The target was an archaeal PIN domain-containing protein.

Target sequence: MIKIVADTNALLMPFQTNLNIDAELDRLVGNHELIIPEPIIGELERLAGSLREAKAALKLARSRQIIPTKSSGDDAVLELAQKEKAHIITNDKDIIKKAQEAGLAVIRLKEGSRLAMENEWVD

Starting minibinder sequence: NRRREGETEEEYKERVNRYFDIFQRRVQRRVRRVRRRGGEDSEEEERRLRNEFTDRFLDEFDD

The two are predicted to dock like this:
Amino acid sequence: MIKIVADTNALLMPFQTNLNIDAELDRLVGNHELIIPEPIIGELERLAGSLREAKAALKLARSRQIIPTKSSGDDAVLELAQKEKAHIITNDKDIIKKAQEAGLAVIRLKEGSRLAMENEWVD
Amino acid sequence: NRRREGETEEEYKERVNRYFDIFQRRVQRRVRRVRRRGGEDSEEEERRLRNEFTDRFLDEFDD
Repeated sequence: MIKIVADTNALLMPFQTNLNIDAELDRLVGNHELIIPEPIIGELERLAGSLREAKAALKLARSRQIIPTKSSGDDAVLELAQKEKAHIITNDKDIIKKAQEAGLAVIRLKEGSRLAMENEWVD
Repeated sequence: NRRREGETEEEYKERVNRYFDIFQRRVQRRVRRVRRRGGEDSEEEERRLRNEFTDRFLDEFDD
């Protein structure tokens, strides 16, 4: 079972685009578990005050496994992914660069509401 | 957090995930049909279908 860490924007995408995140992850990696750094829940809570997609994303996120981290923001995503040896779903350039430097696989959102493996670390 | 009477926390989470998966797949199929048809109204209809899903998701689970 592959563990996948999502950042805030990845959790918004099912409600801001036509992305079926679970179906796309099943297609790419098979059986998987989406895990959420606890600080990302806090970010969604703040956004939910003014953004209804964040309200929906928060309900989805709370249905998944939430894991405390020592760091917040981008660092929390990287911390959890390293600890769990997880893939990261993100389009954030800084997270992608740091994940690749740490030897972690990255999954990107592509046009047409599709997910794809980032190939920089694949031979 | 909108749980049904007598529903455990785990049962609620499973229902959220099942609802999300089933209805998201259905919405995706409807969106693909709209895209194949094309025309000026296709972007607006796609947005309407997506907003419908979000509204239904919130109606089911938001409190």

All structures and binding changes described here were predicted computationally, not measured in the laboratory.

## Trial 1: K13→R

The substitution K13→R, in helix 1 of the binder, was predicted to weaken binding relative to the starting design. K13 had rested against target S63, whereas the arginine variant could not be placed reliably on the target. Keeping the positive charge was apparently not enough, and the starting design remained the running best.

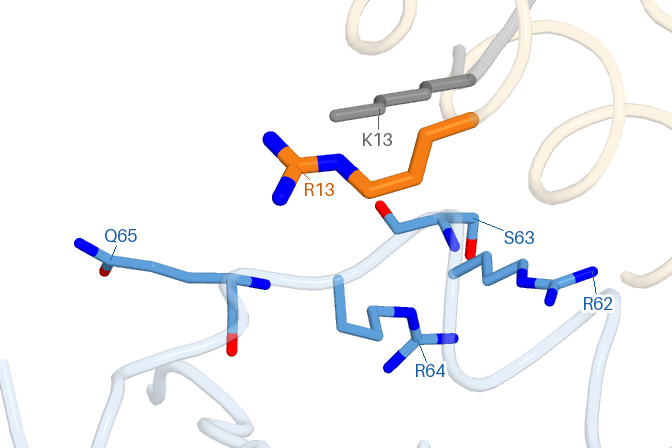
K13→R is overlaid on the earlier pose near target R62, S63 and R64, with the old side chain gray, the new one orange and target residues blue. Dashes in these pictures mark polar contacts in a single prediction; a bond that most other predictions lack is treated as absent in the text.

## Trial 2: K13→M

K13→M was expected to reduce affinity. Methionine offers a flexible, uncharged chain that might have replaced lysine against target S63, but no dependable binding mode emerged. The modest contact with S63 did not explain the preference for lysine, which was retained.

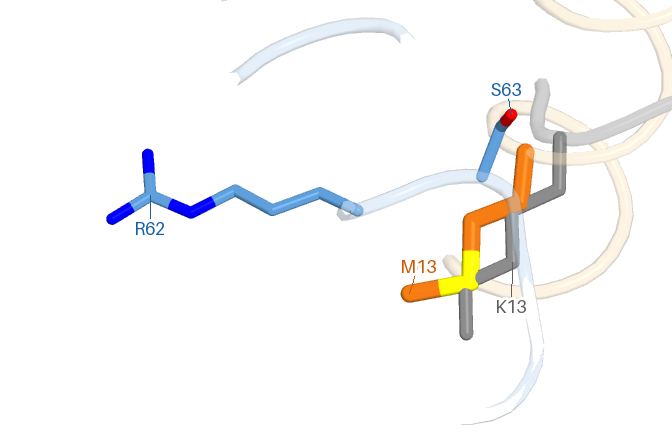
K13→M is shown beside target R62 and S63.

## Trial 3: Q28→N

Q28→N, further along helix 1, left predicted binding about the same. The shorter amide preserved glutamine's hydrogen bond to the backbone of target N18 and also packed against that residue. Either chain length seemed able to reach this target loop, and the substitution was not adopted.

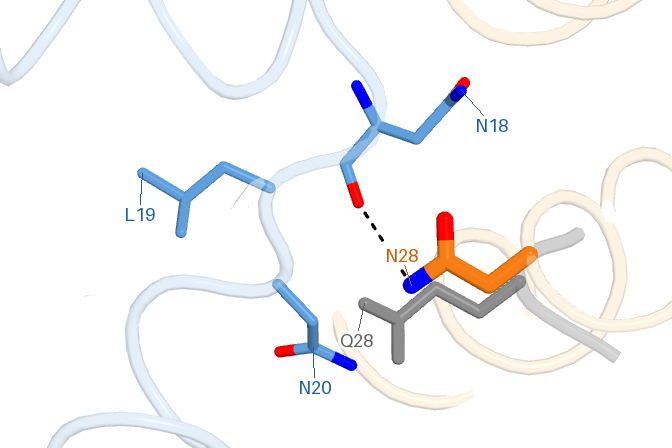
Q28→N is shown with target N18, L19 and N20.

## Trial 4: F57→W

In helix 2, F57→W was expected neither to help nor to hurt. Tryptophan covered the same target residues as phenylalanine (F15, A56, K59 and L60) and added a hydrogen bond to the A56 backbone. Binder L58 and F61 gained contacts with target K59, but binder F20 lost its packing against target I21, Q28 its hydrogen bond to target N18, and D62 its salt bridge to target K55. These changes may have offset one another, and F57 was kept.

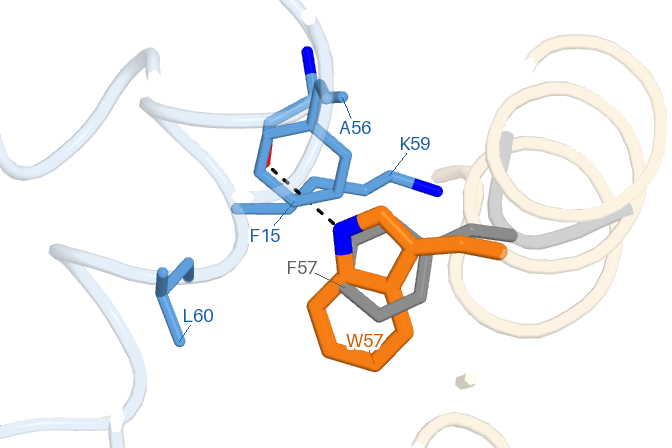
F57→W is shown among target F15, A56, K59 and L60.

## Trial 5: N17→D

N17→D, in helix 1, was predicted to impair binding. Asparagine had formed hydrogen bonds with target S63 and R64, while the variant's position on the target was uncertain. Aspartate might seem a good partner for arginine, but its charge could have been costly to desolvate or repelled by nearby target D22. The running best was unchanged.

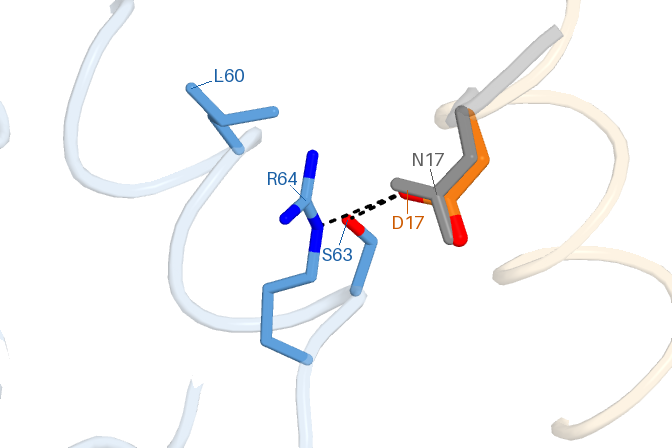
N17→D is shown near target L60, S63 and R64.

## Trial 6: Q24→N

Predicted affinity was essentially unaltered by Q24→N in helix 1. Glutamine had hydrogen-bonded to the backbone of target P14 and L19 and lain against L19 and N20. Asparagine kept only the N20 contact, and binder D62 ceased to pack against target K59. The backbone hydrogen bonds thus appeared dispensable, although Q24 stayed in the running best.

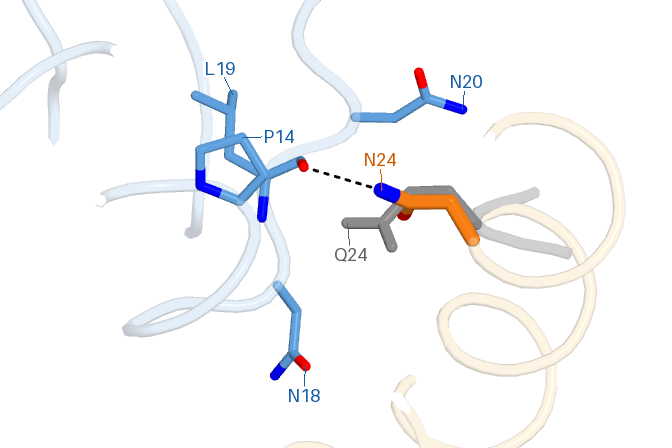
Q24→N is shown with target P14, N18, L19 and N20.

## Trial 7: N17→W

N17→W was expected to have little effect on affinity. The hydrogen bonds to target S63 and R64 gave way to packing against target D22, L60 and R64, and binder Q24 gained a hydrogen bond to the backbone of target N18. The broad, neutral indole may have compensated for the lost polar contacts in a way that aspartate could not. It was not carried forward.

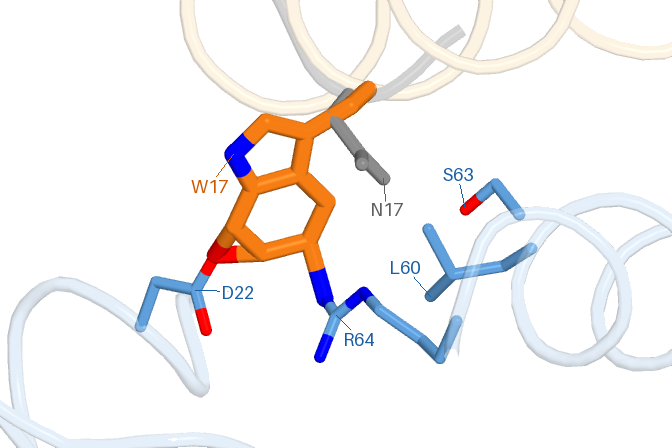
N17→W is shown alongside target D22, L60, S63 and R64.

## Trial 8: D62→Q

D62→Q, in the binder's C-terminal loop, made no appreciable difference to predicted binding. Aspartate had formed salt bridges with target K55 and K59, whereas glutamine made no persistent contact. Binder L58 and F61 picked up contacts with target K59 instead. The salt bridges were probably either minor or replaceable, and the running best kept D62.

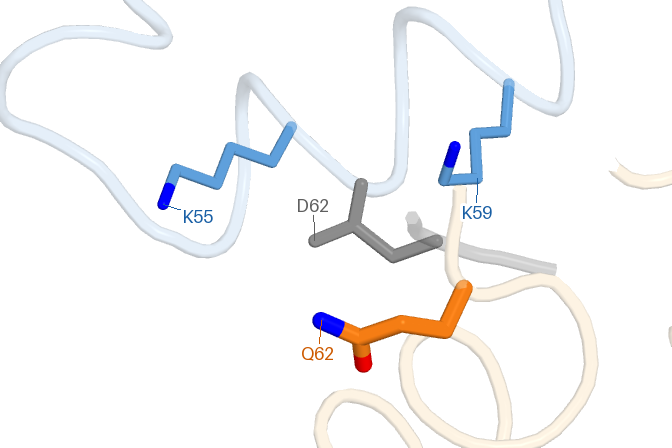
D62→Q is shown with target K55 and K59.

## Trial 9: D55→S and L58→G

Together, D55→S and L58→G in helix 2 were predicted to weaken binding greatly. D55 had formed a salt bridge with target R52, and L58 had packed against target K55 and A56. The variant gave no reliable complex and was discarded. Loss of the charge pair, loss of packing or destabilization of the helix by glycine could each have contributed.

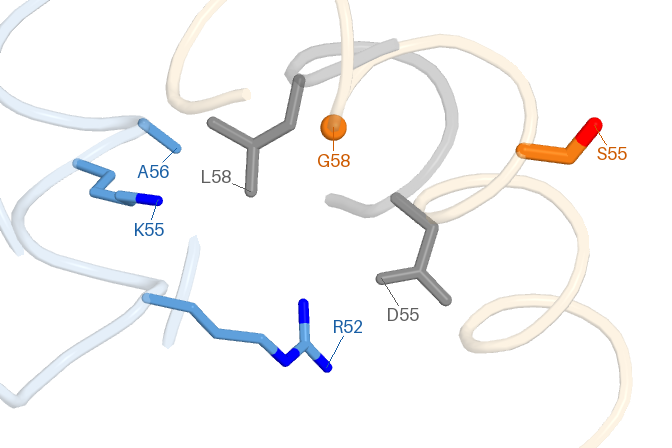
D55→S and L58→G are overlaid on the earlier pose beside target R52, K55 and A56.

## Trial 10: N51→Y

With N51→Y in helix 2, affinity was expected to stay about level. Asparagine had only grazed target R52, and tyrosine packed against it, while binder D62 lost its packing against target K59. Aromatic rings often pair well with arginine, but this contact brought no evident net benefit and tyrosine was not adopted.

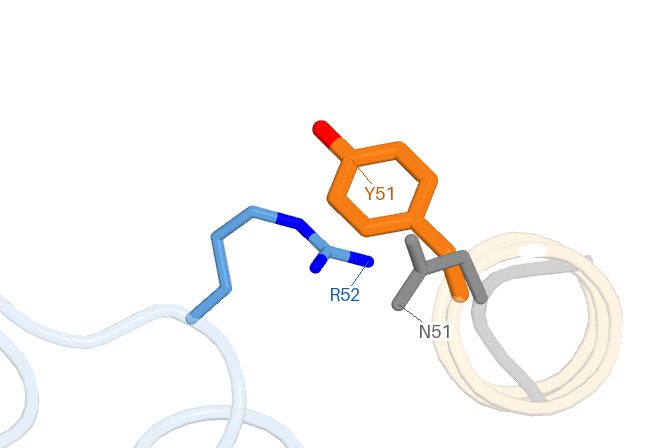
N51→Y is shown next to target R52.

## Trial 11: Q28→L

Q28→L was predicted to improve binding. Leucine gave up the hydrogen bond to the backbone of target N18 and instead lay against N18 and N20. Elsewhere, binder F61 gained a backbone hydrogen bond to target K59, and binder V31 lost contact with target N18. Since asparagine had kept the hydrogen bond without benefit, nonpolar packing seemed to suit this position better, despite the polarity of the target loop. The variant became the running best.

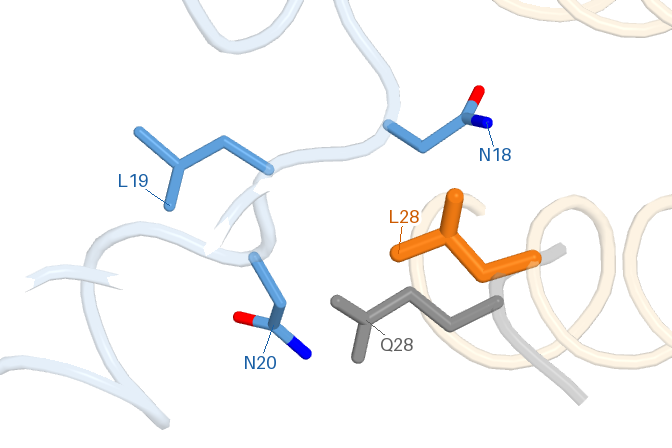
Q28→L is shown beside target N18, L19 and N20.

## Trial 12: K13→A and D55→W

Combining K13→A with D55→W was expected to hurt considerably. The pair truncated the side chain that had touched target S63 and replaced the charged partner of target R52 with a bulky ring. No trustworthy arrangement of the complex resulted, and the effect could not be assigned to either substitution. Neither was kept.

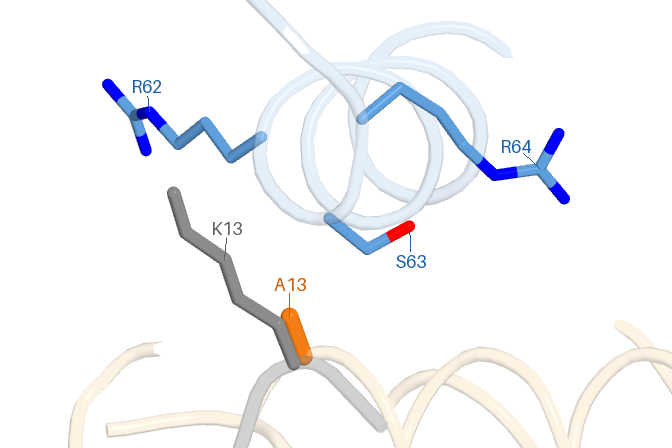
K13→A is shown near target R62, S63 and R64.

## Trial 13: R3→L and N51→Q

R3→L in the N-terminal loop and N51→Q in helix 2 were jointly expected to enhance affinity. Position 3 had no lasting target contact before or after, and Q51 merely brushed target R52, where N51 had made no stable contact in the running best. Binder F61 gained packing against target K59, and binder Q24 lost its hydrogen bond to the backbone of target L19. These small shifts did not explain the gain or show which substitution mattered. Both joined L28 in the running best.

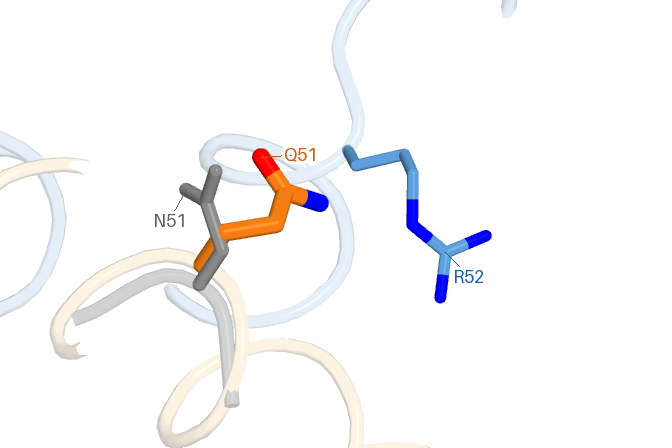
N51→Q is shown with target R52.

## Trial 14: K13→Y and R50→M

The pairing of K13→Y with R50→M was predicted to impair binding. Tyrosine touched target R62 as well as S63. In helix 2, R50 had packed against target T17 and hydrogen-bonded to N18, whereas methionine only packed, against target F15, T17 and N18. Binder V16 and V31 gained contacts with target K59 and N18, respectively, but binder N17 lost its hydrogen bonds to target S63. The added packing may not have repaid the lost polar interactions, and both substitutions were dropped.

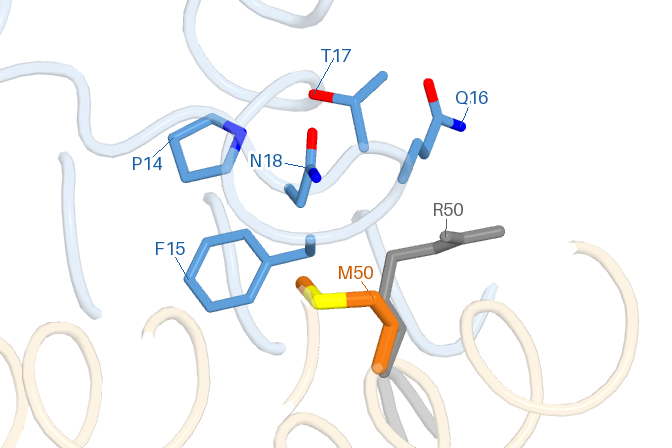
R50→M is shown along target P14, F15, Q16, T17 and N18.

## Trial 15: Q24→Y

Q24→Y was expected to reduce affinity sharply. In the running best, glutamine lay against target N20 and hydrogen-bonded to it and to the backbone of target I21. The tyrosine variant could not be positioned with confidence and was rejected. Because the smaller asparagine had been tolerated, crowding by the rigid ring was a likelier cause than lost hydrogen bonds.

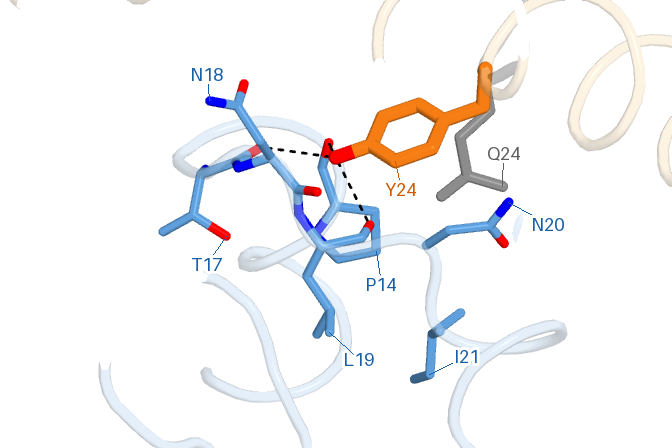
Q24→Y is shown with target P14 and T17 through I21.

## Trial 16: F20→Q and F61→L

F20→Q in helix 1, together with F61→L in the C-terminal loop, was predicted to weaken binding severely. F20 had occupied a hydrophobic patch formed by target P14, F15, I21 and L60, and F61 had leaned on target K59. The variant had no well-defined placement and was set aside. A polar amide would plausibly suit that patch poorly, although a contribution from F61→L could not be excluded.

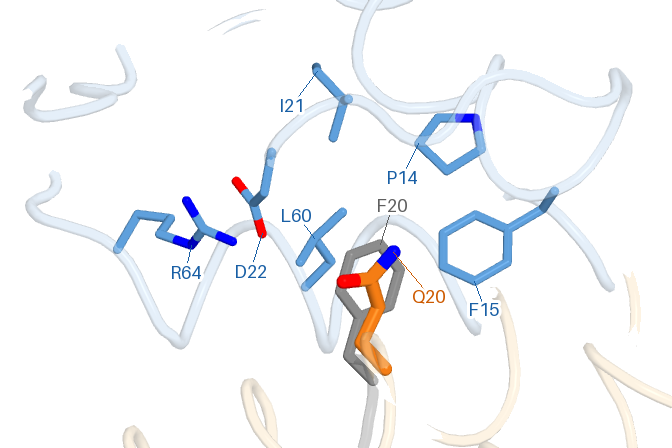
F20→Q is shown among target residues including P14, F15, I21 and L60.

## Trial 17: F20→M

On its own, F20→M was expected to hurt substantially. Methionine still reached target F15 and L60, but no longer P14 or I21. Binder N17 lost its hydrogen bonds to target S63, while binder Y12 gained contacts with target K59 and S63. Hydrophobicity alone seemed insufficient, suggesting that the patch needed the breadth and rigidity of the phenyl ring. F20 was retained.

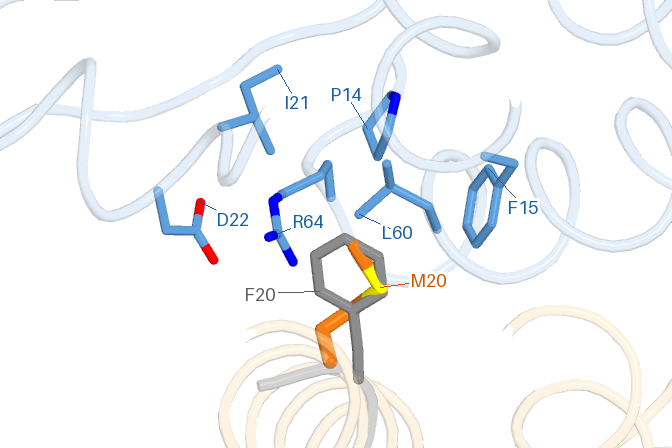
F20→M is shown with target P14, F15, I21, D22, L60 and R64.

## Trial 18: V27→F

V27→F, in helix 1, was predicted to strengthen binding markedly. Valine had made no consistent contact, whereas the larger phenylalanine reached target N18. Binder R50 gained packing against target F15 and a hydrogen bond to the backbone of target T17, and binder F57 gained contact with target L60. Packing was lost between binder F20 and target I21 and between binder T54 and target R52. The ring may have filled space beside the target loop and helped to seat its neighbors. This variant became the running best.

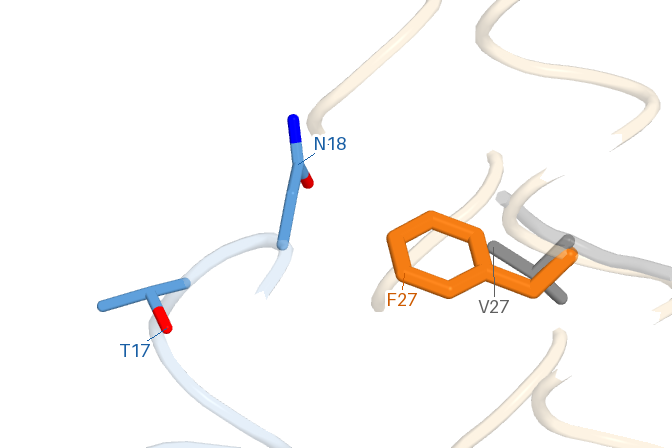
V27→F is shown next to target T17 and N18.

## Trial 19: T54→I

T54→I, in helix 2, was expected to enhance affinity. Threonine had only skimmed target F15, R52, E53 and A56, while isoleucine packed against F15, R52 and E53. Its larger, nonpolar side chain probably fitted better against the target's aromatic ring and the aliphatic parts of the charged residues. Binder E46 gained a hydrogen bond to target N18, although binder F27 and R50 lost their packing against target N18 and F15, respectively. The substitution was kept.

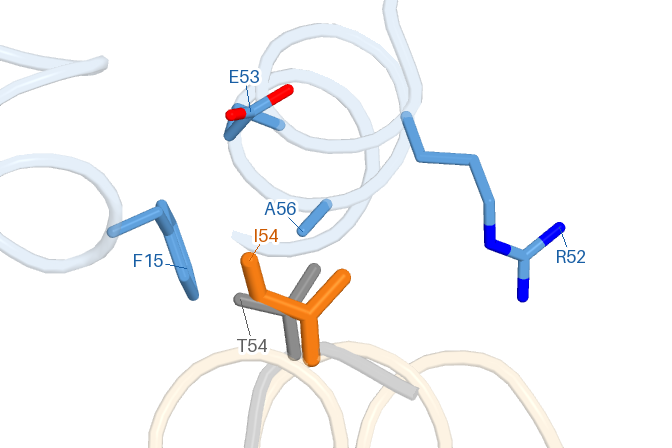
T54→I is shown among target F15, R52, E53 and A56.

## Final design and interface preferences

The best design overall carried R3→L, V27→F, Q28→L, N51→Q and T54→I. It was predicted to bind far better than the starting design, and its interface was modelled with confidence.

Final sequence: NRLREGETEEEYKERVNRYFDIFQRRFLRRVRRVRRRGGEDSEEEERRLRQEFIDRFLDEFDD

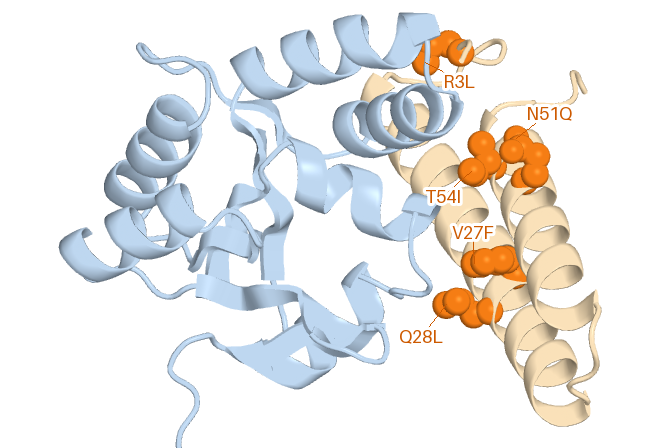
The whole final complex is shown with the target pale blue, the binder pale orange and the side chains that differ from the start as orange spheres.

The predictions favored a hydrophobic core around target F15, supplied by binder F20, F53, I54 and F57, with L58 alongside against target K55 and A56. Position 20 strongly preferred phenylalanine to methionine, position 57 accepted either phenylalanine or tryptophan, and position 54 did better with isoleucine than threonine.

Along the target loop from T17 to N20, the predictions favored leucine at binder position 28, an amide rather than a large ring at 24, and phenylalanine at 27, although the direct contact of F27 did not persist in the final model. Binder E46 and R50 supplied hydrogen bonds to this loop. Near target S63 and R64, lysine was preferred at binder position 13, and position 17 accepted neutral asparagine or tryptophan. Binder D55 paired with target R52, though its contribution was never isolated, while the salt bridges of binder D62 appeared dispensable.

The predictions argued against methionine at binder position 20, tyrosine at 24, aspartate at 17, and arginine or methionine at 13. Removing binder R50, D55 or L58 also looked unfavorable, with less certainty, because each was changed only alongside another residue.